# Fitting a Nanobody to a DUF1176 Protein

How does a binder cover a surface where water-avoiding and water-loving groups lie side by side? This site on the DUF1176 domain-containing protein of Acetobacter cerevisiae mixes valine, leucine and tryptophan with charged and polar residues, across strands and neighboring loops.

Target: MGSLPENRGRIWIIPCTVRLSETTQVVIRAMPSSSVELLTFRQWDHGVWKTSPYLFNVTYDDQSGVLTSLHRDDSLGDCGTWTVWQASGADFIMQRLDAKTECDGREGPYRTLYLYPGALPS

Starting nanobody (VHH): QVQLVESGGGLVQPGGSLRLSCVASGFTSPIIVANWFRQAPGKEREFVAGVVTIDDSTYYADSVKGRFTVSRDDAKNTVYLQMNSLKPEDTGVYYCKRLSVEEFRWLWGQGTQVTVSS

This is the structural model for those sequences.
Amino acid sequence: MGSLPENRGRIWIIPCTVRLSETTQVVIRAMPSSSVELLTFRQWDHGVWKTSPYLFNVTYDDQSGVLTSLHRDDSLGDCGTWTVWQASGADFIMQRLDAKTECDGREGPYRTLYLYPGALPS
Amino acid sequence: QVQLVESGGGLVQPGGSLRLSCVASGFTSPIIVANWFRQAPGKEREFVAGVVTIDDSTYYADSVKGRFTVSRDDAKNTVYLQMNSLKPEDTGVYYCKRLSVEEFRWLWGQGTQVTVSS
């Protein structure tokens, strides 16, 4: 459904589960000269850094190559994780990650836990 | 509560210049990505130009490349579109689209009219 910048390939954002407040998606990448690939992304979940193909409530802007995922830990979205990547060639590079880990029923700021070009934990 | 406000539109002769501005109203958010779109009457909104701050890349639709320049002023939280060598085909309402880090969504401005008339 989208293009990588500079005609570097195409991506498809494919829903895996659809809920009233949340859609889970994966990203498939096709390059003109290579095989189709299921992409994986570094993600943060309650203090743990992991690699997973599953993104949530995805947006993609094919002009800039900016991809976002908003994982809500409850239906109101007052806690969770928001992550921004940007396409760089055929890869997506994390630009920032914001999270609020306590679902206290109160509106409060997400905290920035990563900002490019900082190092991602292993 | 965040609103994007475009300004700088107007009536100009072919070959003229205008500079558009897009300012976030209400509070300051970092600019991550900003795109300019335009819509002529009876047509769909089309991409014009944009900028990503991560690597300071700019990108343009073929129809405006070499004539339009996108820039930004982070201290003023403002994105600019410098439009030179304007043509009647550039006529339309110009919209700013930016990613909001406060609201976790894309925002659109309400638009500014550009009219290039011979």

All structures and binding changes here are computational predictions, not experimental observations. Numbering runs sequentially along each chain, and residues belong to the binder unless marked as the target's. Each candidate modifies the running best, initially the starting nanobody.

## CDR2 and CDR1

In CDR2, V52 rests against target S64 and Q86, and I54 against target Q86, Q95 and Y116. What happens to binding with V52E and I54Y?

Prediction: It probably deteriorates sharply, and no reliable pose emerges. Burying a charge or accommodating a ring could be costly, but the two effects cannot be separated.

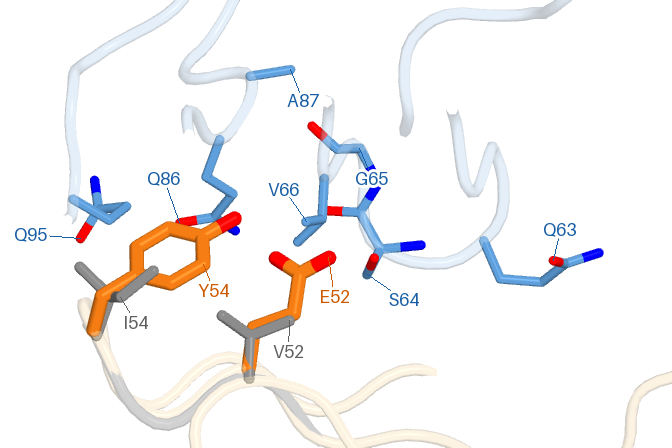
V52E and I54Y overlaid on the earlier pose near target S64, Q86 and Q95, with old side chains gray, new ones orange and target residues blue. Each close-up shows one of several predicted models, with close polar atoms joined by dashes; the description keeps to bonds found in a majority of the models.

Y59 in CDR2 lies against target loop residues Q63 and S64. Y59N: keep or toss?

Prediction: Toss; binding worsens, and the pose is uncertain. Asparagine may be too small to replace the ring's broad contact.

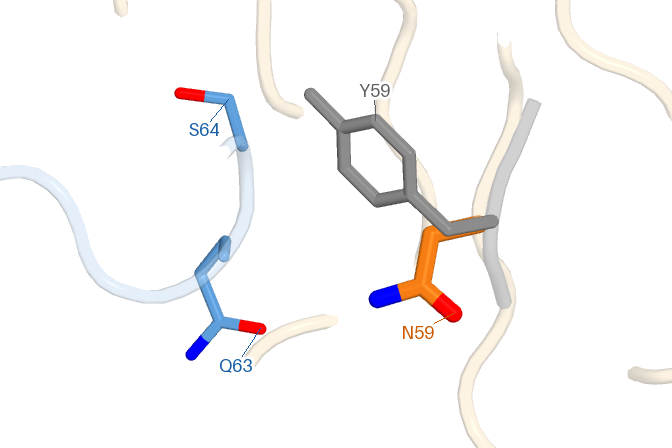
Y59N beside target Q63 and S64.

V33 in CDR1 touches target S64 and V66. Does V33L reduce binding?

Prediction: Yes, greatly. No dependable complex is modelled, suggesting that leucine's extra carbon and different branching fit poorly here.

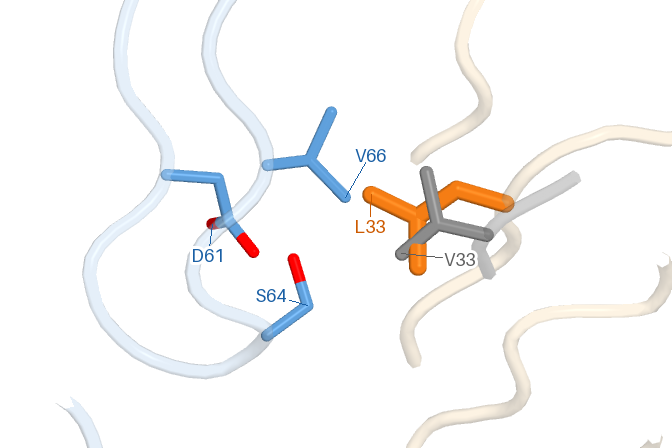
V33L near target D61, S64 and V66.

V33 meets target S64 and V66, while I54 meets target Q86, Q95 and Y116. Is a candidate with V33L and I54L tighter or looser than the running best?

Prediction: Much looser, with no clear pose. V33L alone suffices for such a loss, so I54L's effect remains unknown.

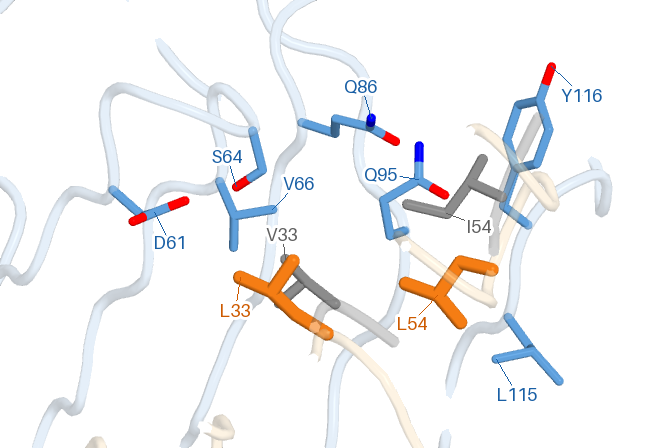
V33L and I54L near target S64, V66, Q86 and Y116.

## Contacts across the three CDRs

I32 in CDR1 touches target R96, and F104 in CDR3 lies against target L70, W82 and Y110. How does binding respond to I32M and F104Y?

Prediction: It probably stays level, and neither substitution is carried forward. M32 adds contact with target V84, while Y104 retains the ring's partners and hydrogen-bonds to the backbone of target Y110. These extra contacts bring no evident benefit.

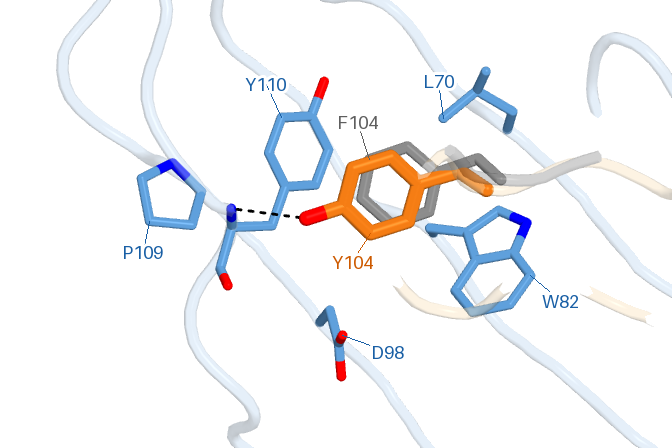
F104Y among target L70, W82 and Y110.

V33 sits against target S64 and V66, and I54 against target Q86, Q95 and Y116. V33L with I54E: keep or toss?

Prediction: Toss; binding worsens greatly, and the pose is unresolved. V33L could again account for the loss, masking whatever glutamate does.

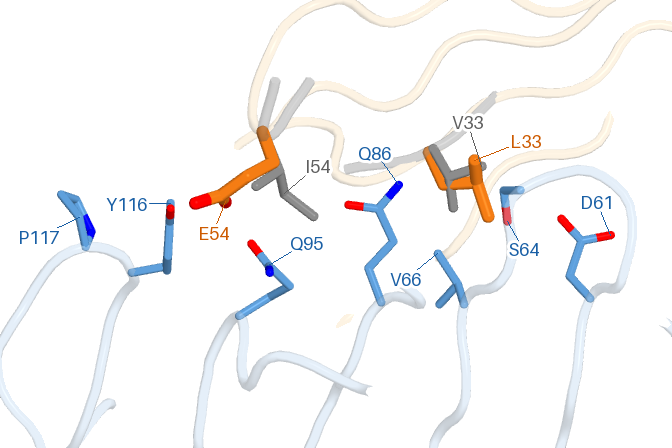
V33L and I54E overlaid on the earlier pose near target V66, Q86 and Y116.

I32 contacts target R96, whereas D55 in CDR2 has no consistent partner. Do I32L and D55N reduce binding?

Prediction: No, they increase it greatly, and this candidate becomes the running best. L32 still touches target R96, and N55 hydrogen-bonds to target Q86. A neutral amide, able to donate as well as accept hydrogen bonds, may suit this spot better than a carboxylate, although neither substitution is tested alone.

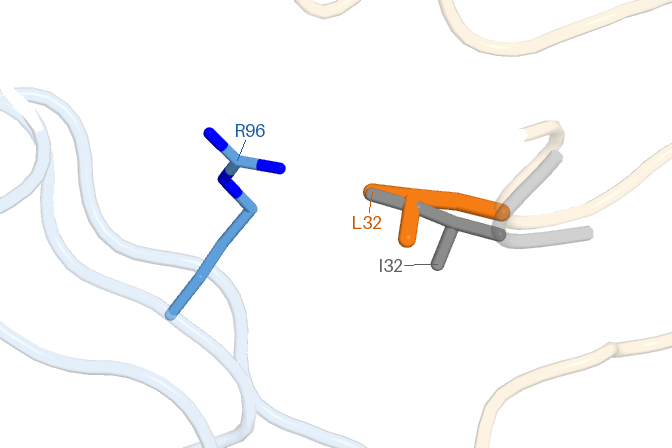
I32L beside target R96.

N55 now bonds to target Q86, while Y59 covers target Q63 and S64. Do N55S and Y59H make a tighter or looser binder than the running best?

Prediction: Much looser. S55 preserves the hydrogen bond, but H59 only grazes target Q63. Reduced packing against the loop may contribute.

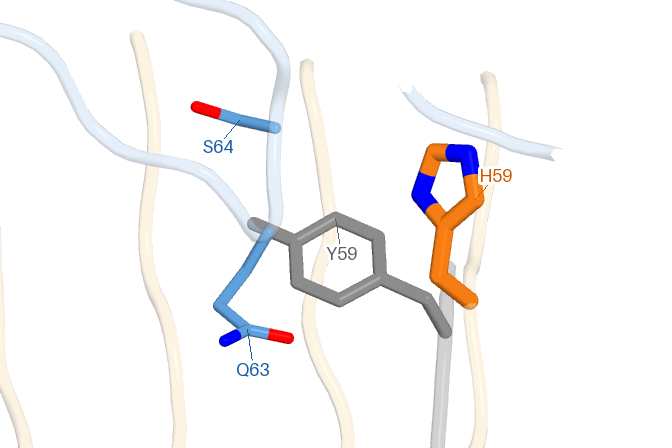
Y59H near target Q63 and S64.

In CDR1, L32 touches target R96 and N35 hydrogen-bonds to target D61. What happens to binding with L32F and N35Q?

Prediction: It probably deteriorates sharply. F32 shifts to target V84 and Q95, Q35 keeps the hydrogen bond, and W106 loses its packing against target T59. The larger side chains may disturb the surrounding fit.

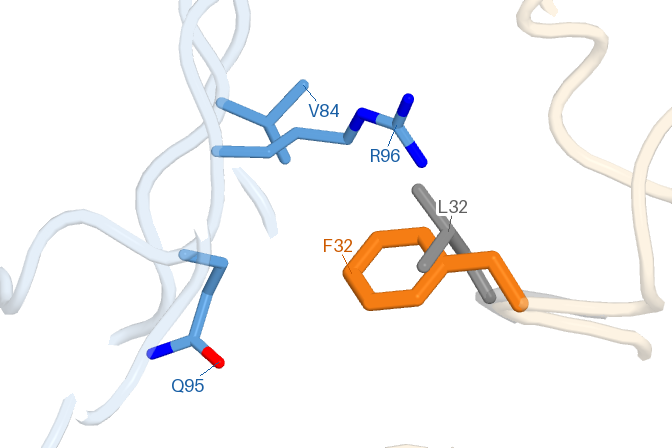
L32F near target V84, Q95 and R96.

## CDR3 against the strands

L99 nestles against target T68 and W82. W106 hydrogen-bonds to target T59 and lies against target T59 and D61. L99G with W106V: keep or toss?

Prediction: Toss; binding worsens greatly. Neither replacement holds a lasting contact, and the pose changes, plausibly because so much packing surface is removed.

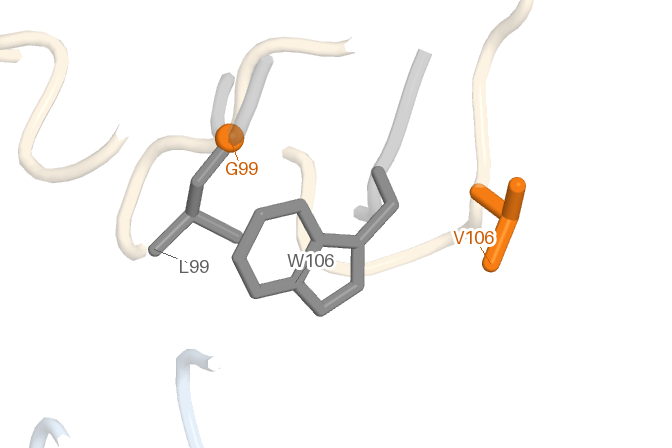
L99G and W106V, with the old binder superimposed on the new pose.

Does L99F, replacing the leucine against target T68 and W82, reduce binding?

Prediction: Yes, greatly, leaving no trustworthy pose. Both side chains are hydrophobic, so the ring's size or flat shape is the likely problem.

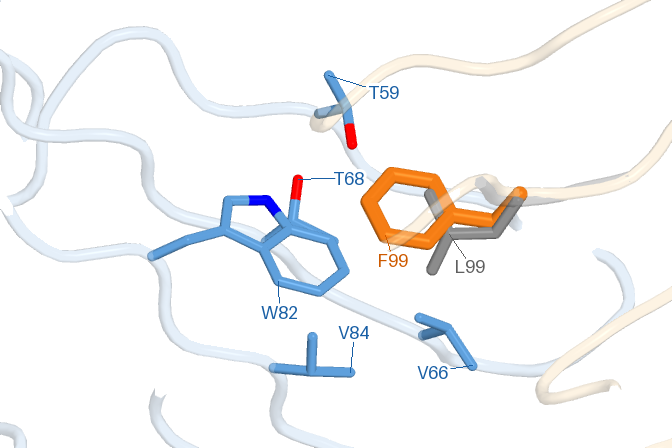
L99F overlaid on the earlier pose near target T68, W82 and V84.

## Packing along the strands and loops

L32 rests on target R96. Relative to the running best, is the candidate with L32F alone tighter or looser?

Prediction: Looser. F32 trades that partner for target V66, V84 and Q95, and F104 gains contact with target D98, so touching more residues need not help. The larger loss when N35Q is included suggests that lengthening N35 has its own cost.

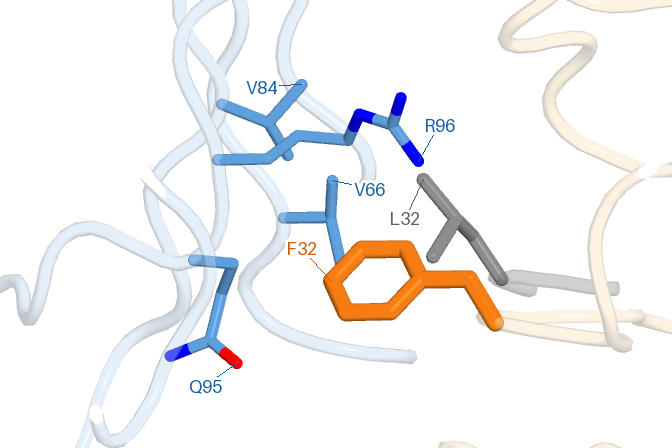
L32F among target V66, V84, Q95 and R96.

Y59 leans on target Q63 and S64. What happens to binding with Y59H alone?

Prediction: It probably deteriorates. H59 makes no sustained contact and, like asparagine, may lack the reach. The steeper drop when N55S is included suggests that serine is an incomplete substitute for N55.

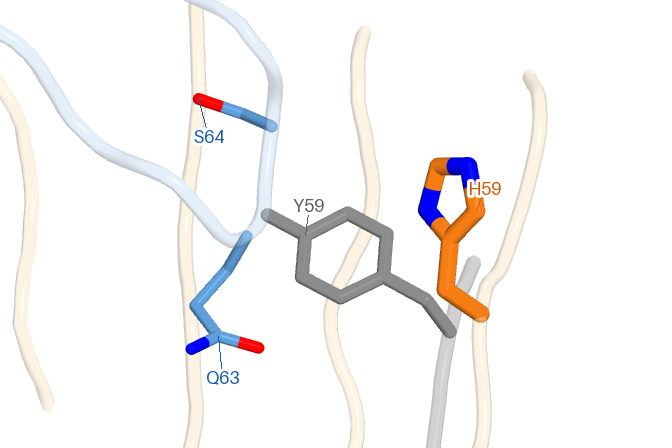
Y59H beside target Q63 and S64.

L99 contacts target T68 and W82. L99G alone: keep or toss?

Prediction: Toss; binding worsens greatly even with W106 intact, and no convincing pose remains. Glycine probably leaves a gap where phenylalanine crowds.

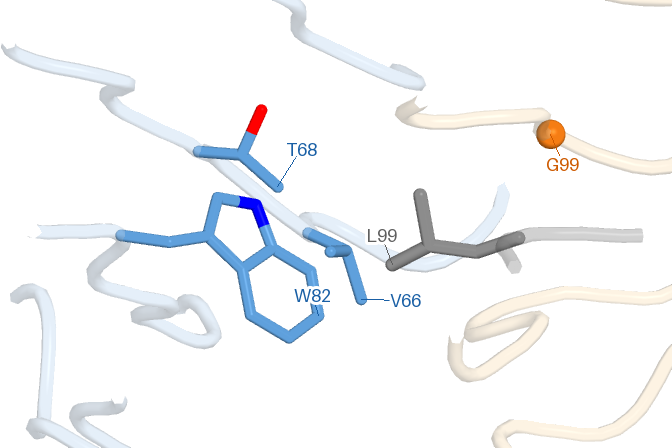
L99G near target V66, T68 and W82.

N35 bonds to target D61, and V101 in CDR3 touches target W82 and R96. Do N35P and V101G reduce binding?

Prediction: Yes, greatly. P35 has no stable partner, and G101 merely brushes target W82, R96 and D98. S29 gains a hydrogen bond to target R96 and I54 reaches target I93, but V52 leaves target S64 and W106 leaves target T59. Lost hydrogen bonding, lost packing or altered backbone flexibility could each contribute.

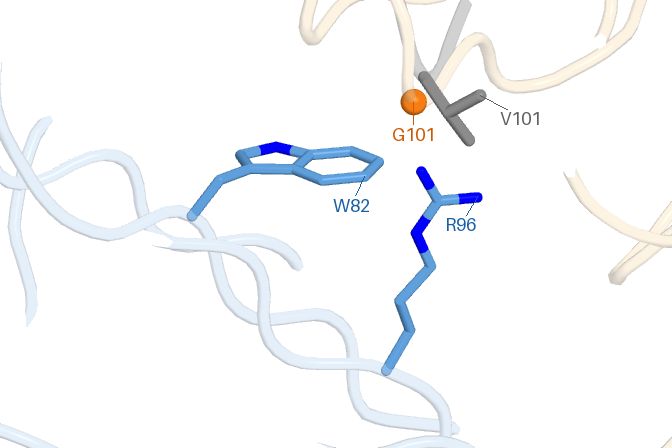
V101G beside target W82 and R96.

W106 covers target T59 and D61, hydrogen-bonding to the threonine. Is the W106S candidate tighter or looser than the running best?

Prediction: Much looser, with an uncertain pose. Serine can form hydrogen bonds but probably cannot replace tryptophan's reach and surface.

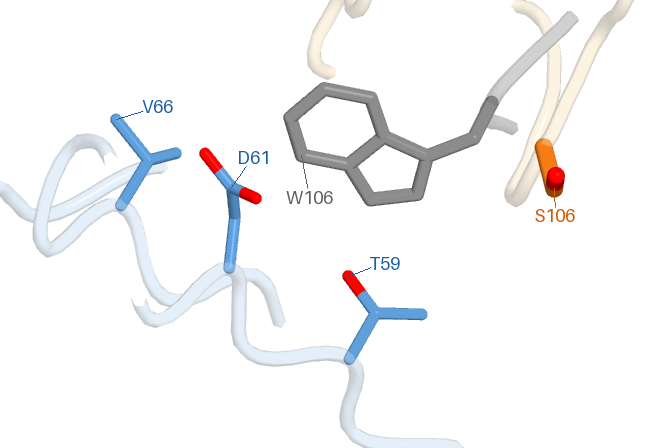
W106S overlaid on the earlier pose near target T59, D61 and V66.

F104 sits against target L70, W82 and Y110. What happens to binding with F104K?

Prediction: It probably improves, and this candidate becomes the running best. K104 touches the same residues, so the contacts do not explain the gain. Lysine's hydrocarbon stem may preserve packing while its charged tip remains in water.

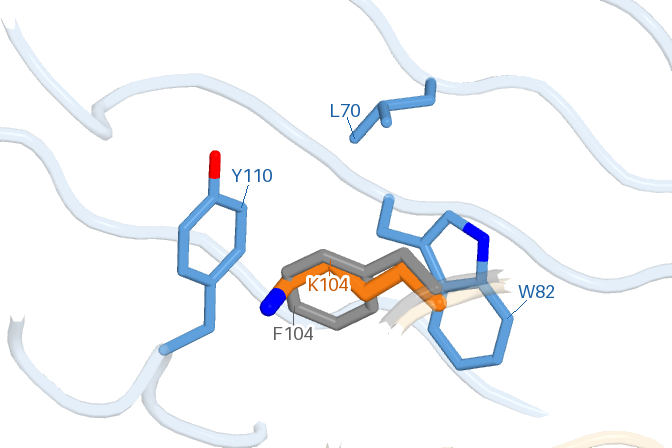
F104K among target L70, W82 and Y110.

## The whole interface

The overall best design carries I32L, D55N and F104K, and is predicted to bind far better than the start.

Final sequence: QVQLVESGGGLVQPGGSLRLSCVASGFTSPILVANWFRQAPGKEREFVAGVVTINDSTYYADSVKGRFTVSRDDAKNTVYLQMNSLKPEDTGVYYCKRLSVEEKRWLWGQGTQVTVSS

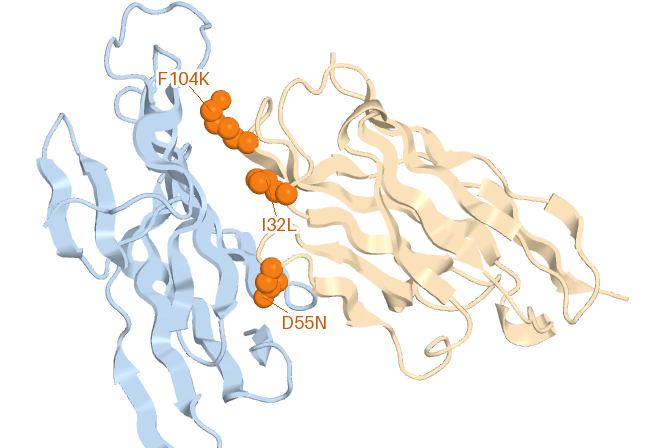
The final complex, with the target pale blue, the binder pale orange and the I32L, D55N and F104K side chains as orange spheres.

The predictions favor closely sized aliphatic side chains against the target's strands: V33 on target V66, and L99 on target T68, W82 and V84. They also favor large aromatics over polar patches, with Y59 on target Q63 and S64, and W106 on target T59, D61 and V66. N35's bond to target D61 and the packing of V52, I54 and V101 look worth preserving, though these positions change only in pairs.

L32 and N55 are favored together, although neither shows a steady contact in the final model. Position 104 needs no ring, and lysine is preferred there. The predictions argue against enlarging V33, placing phenylalanine at 32 or 99, or shrinking Y59, L99 or W106.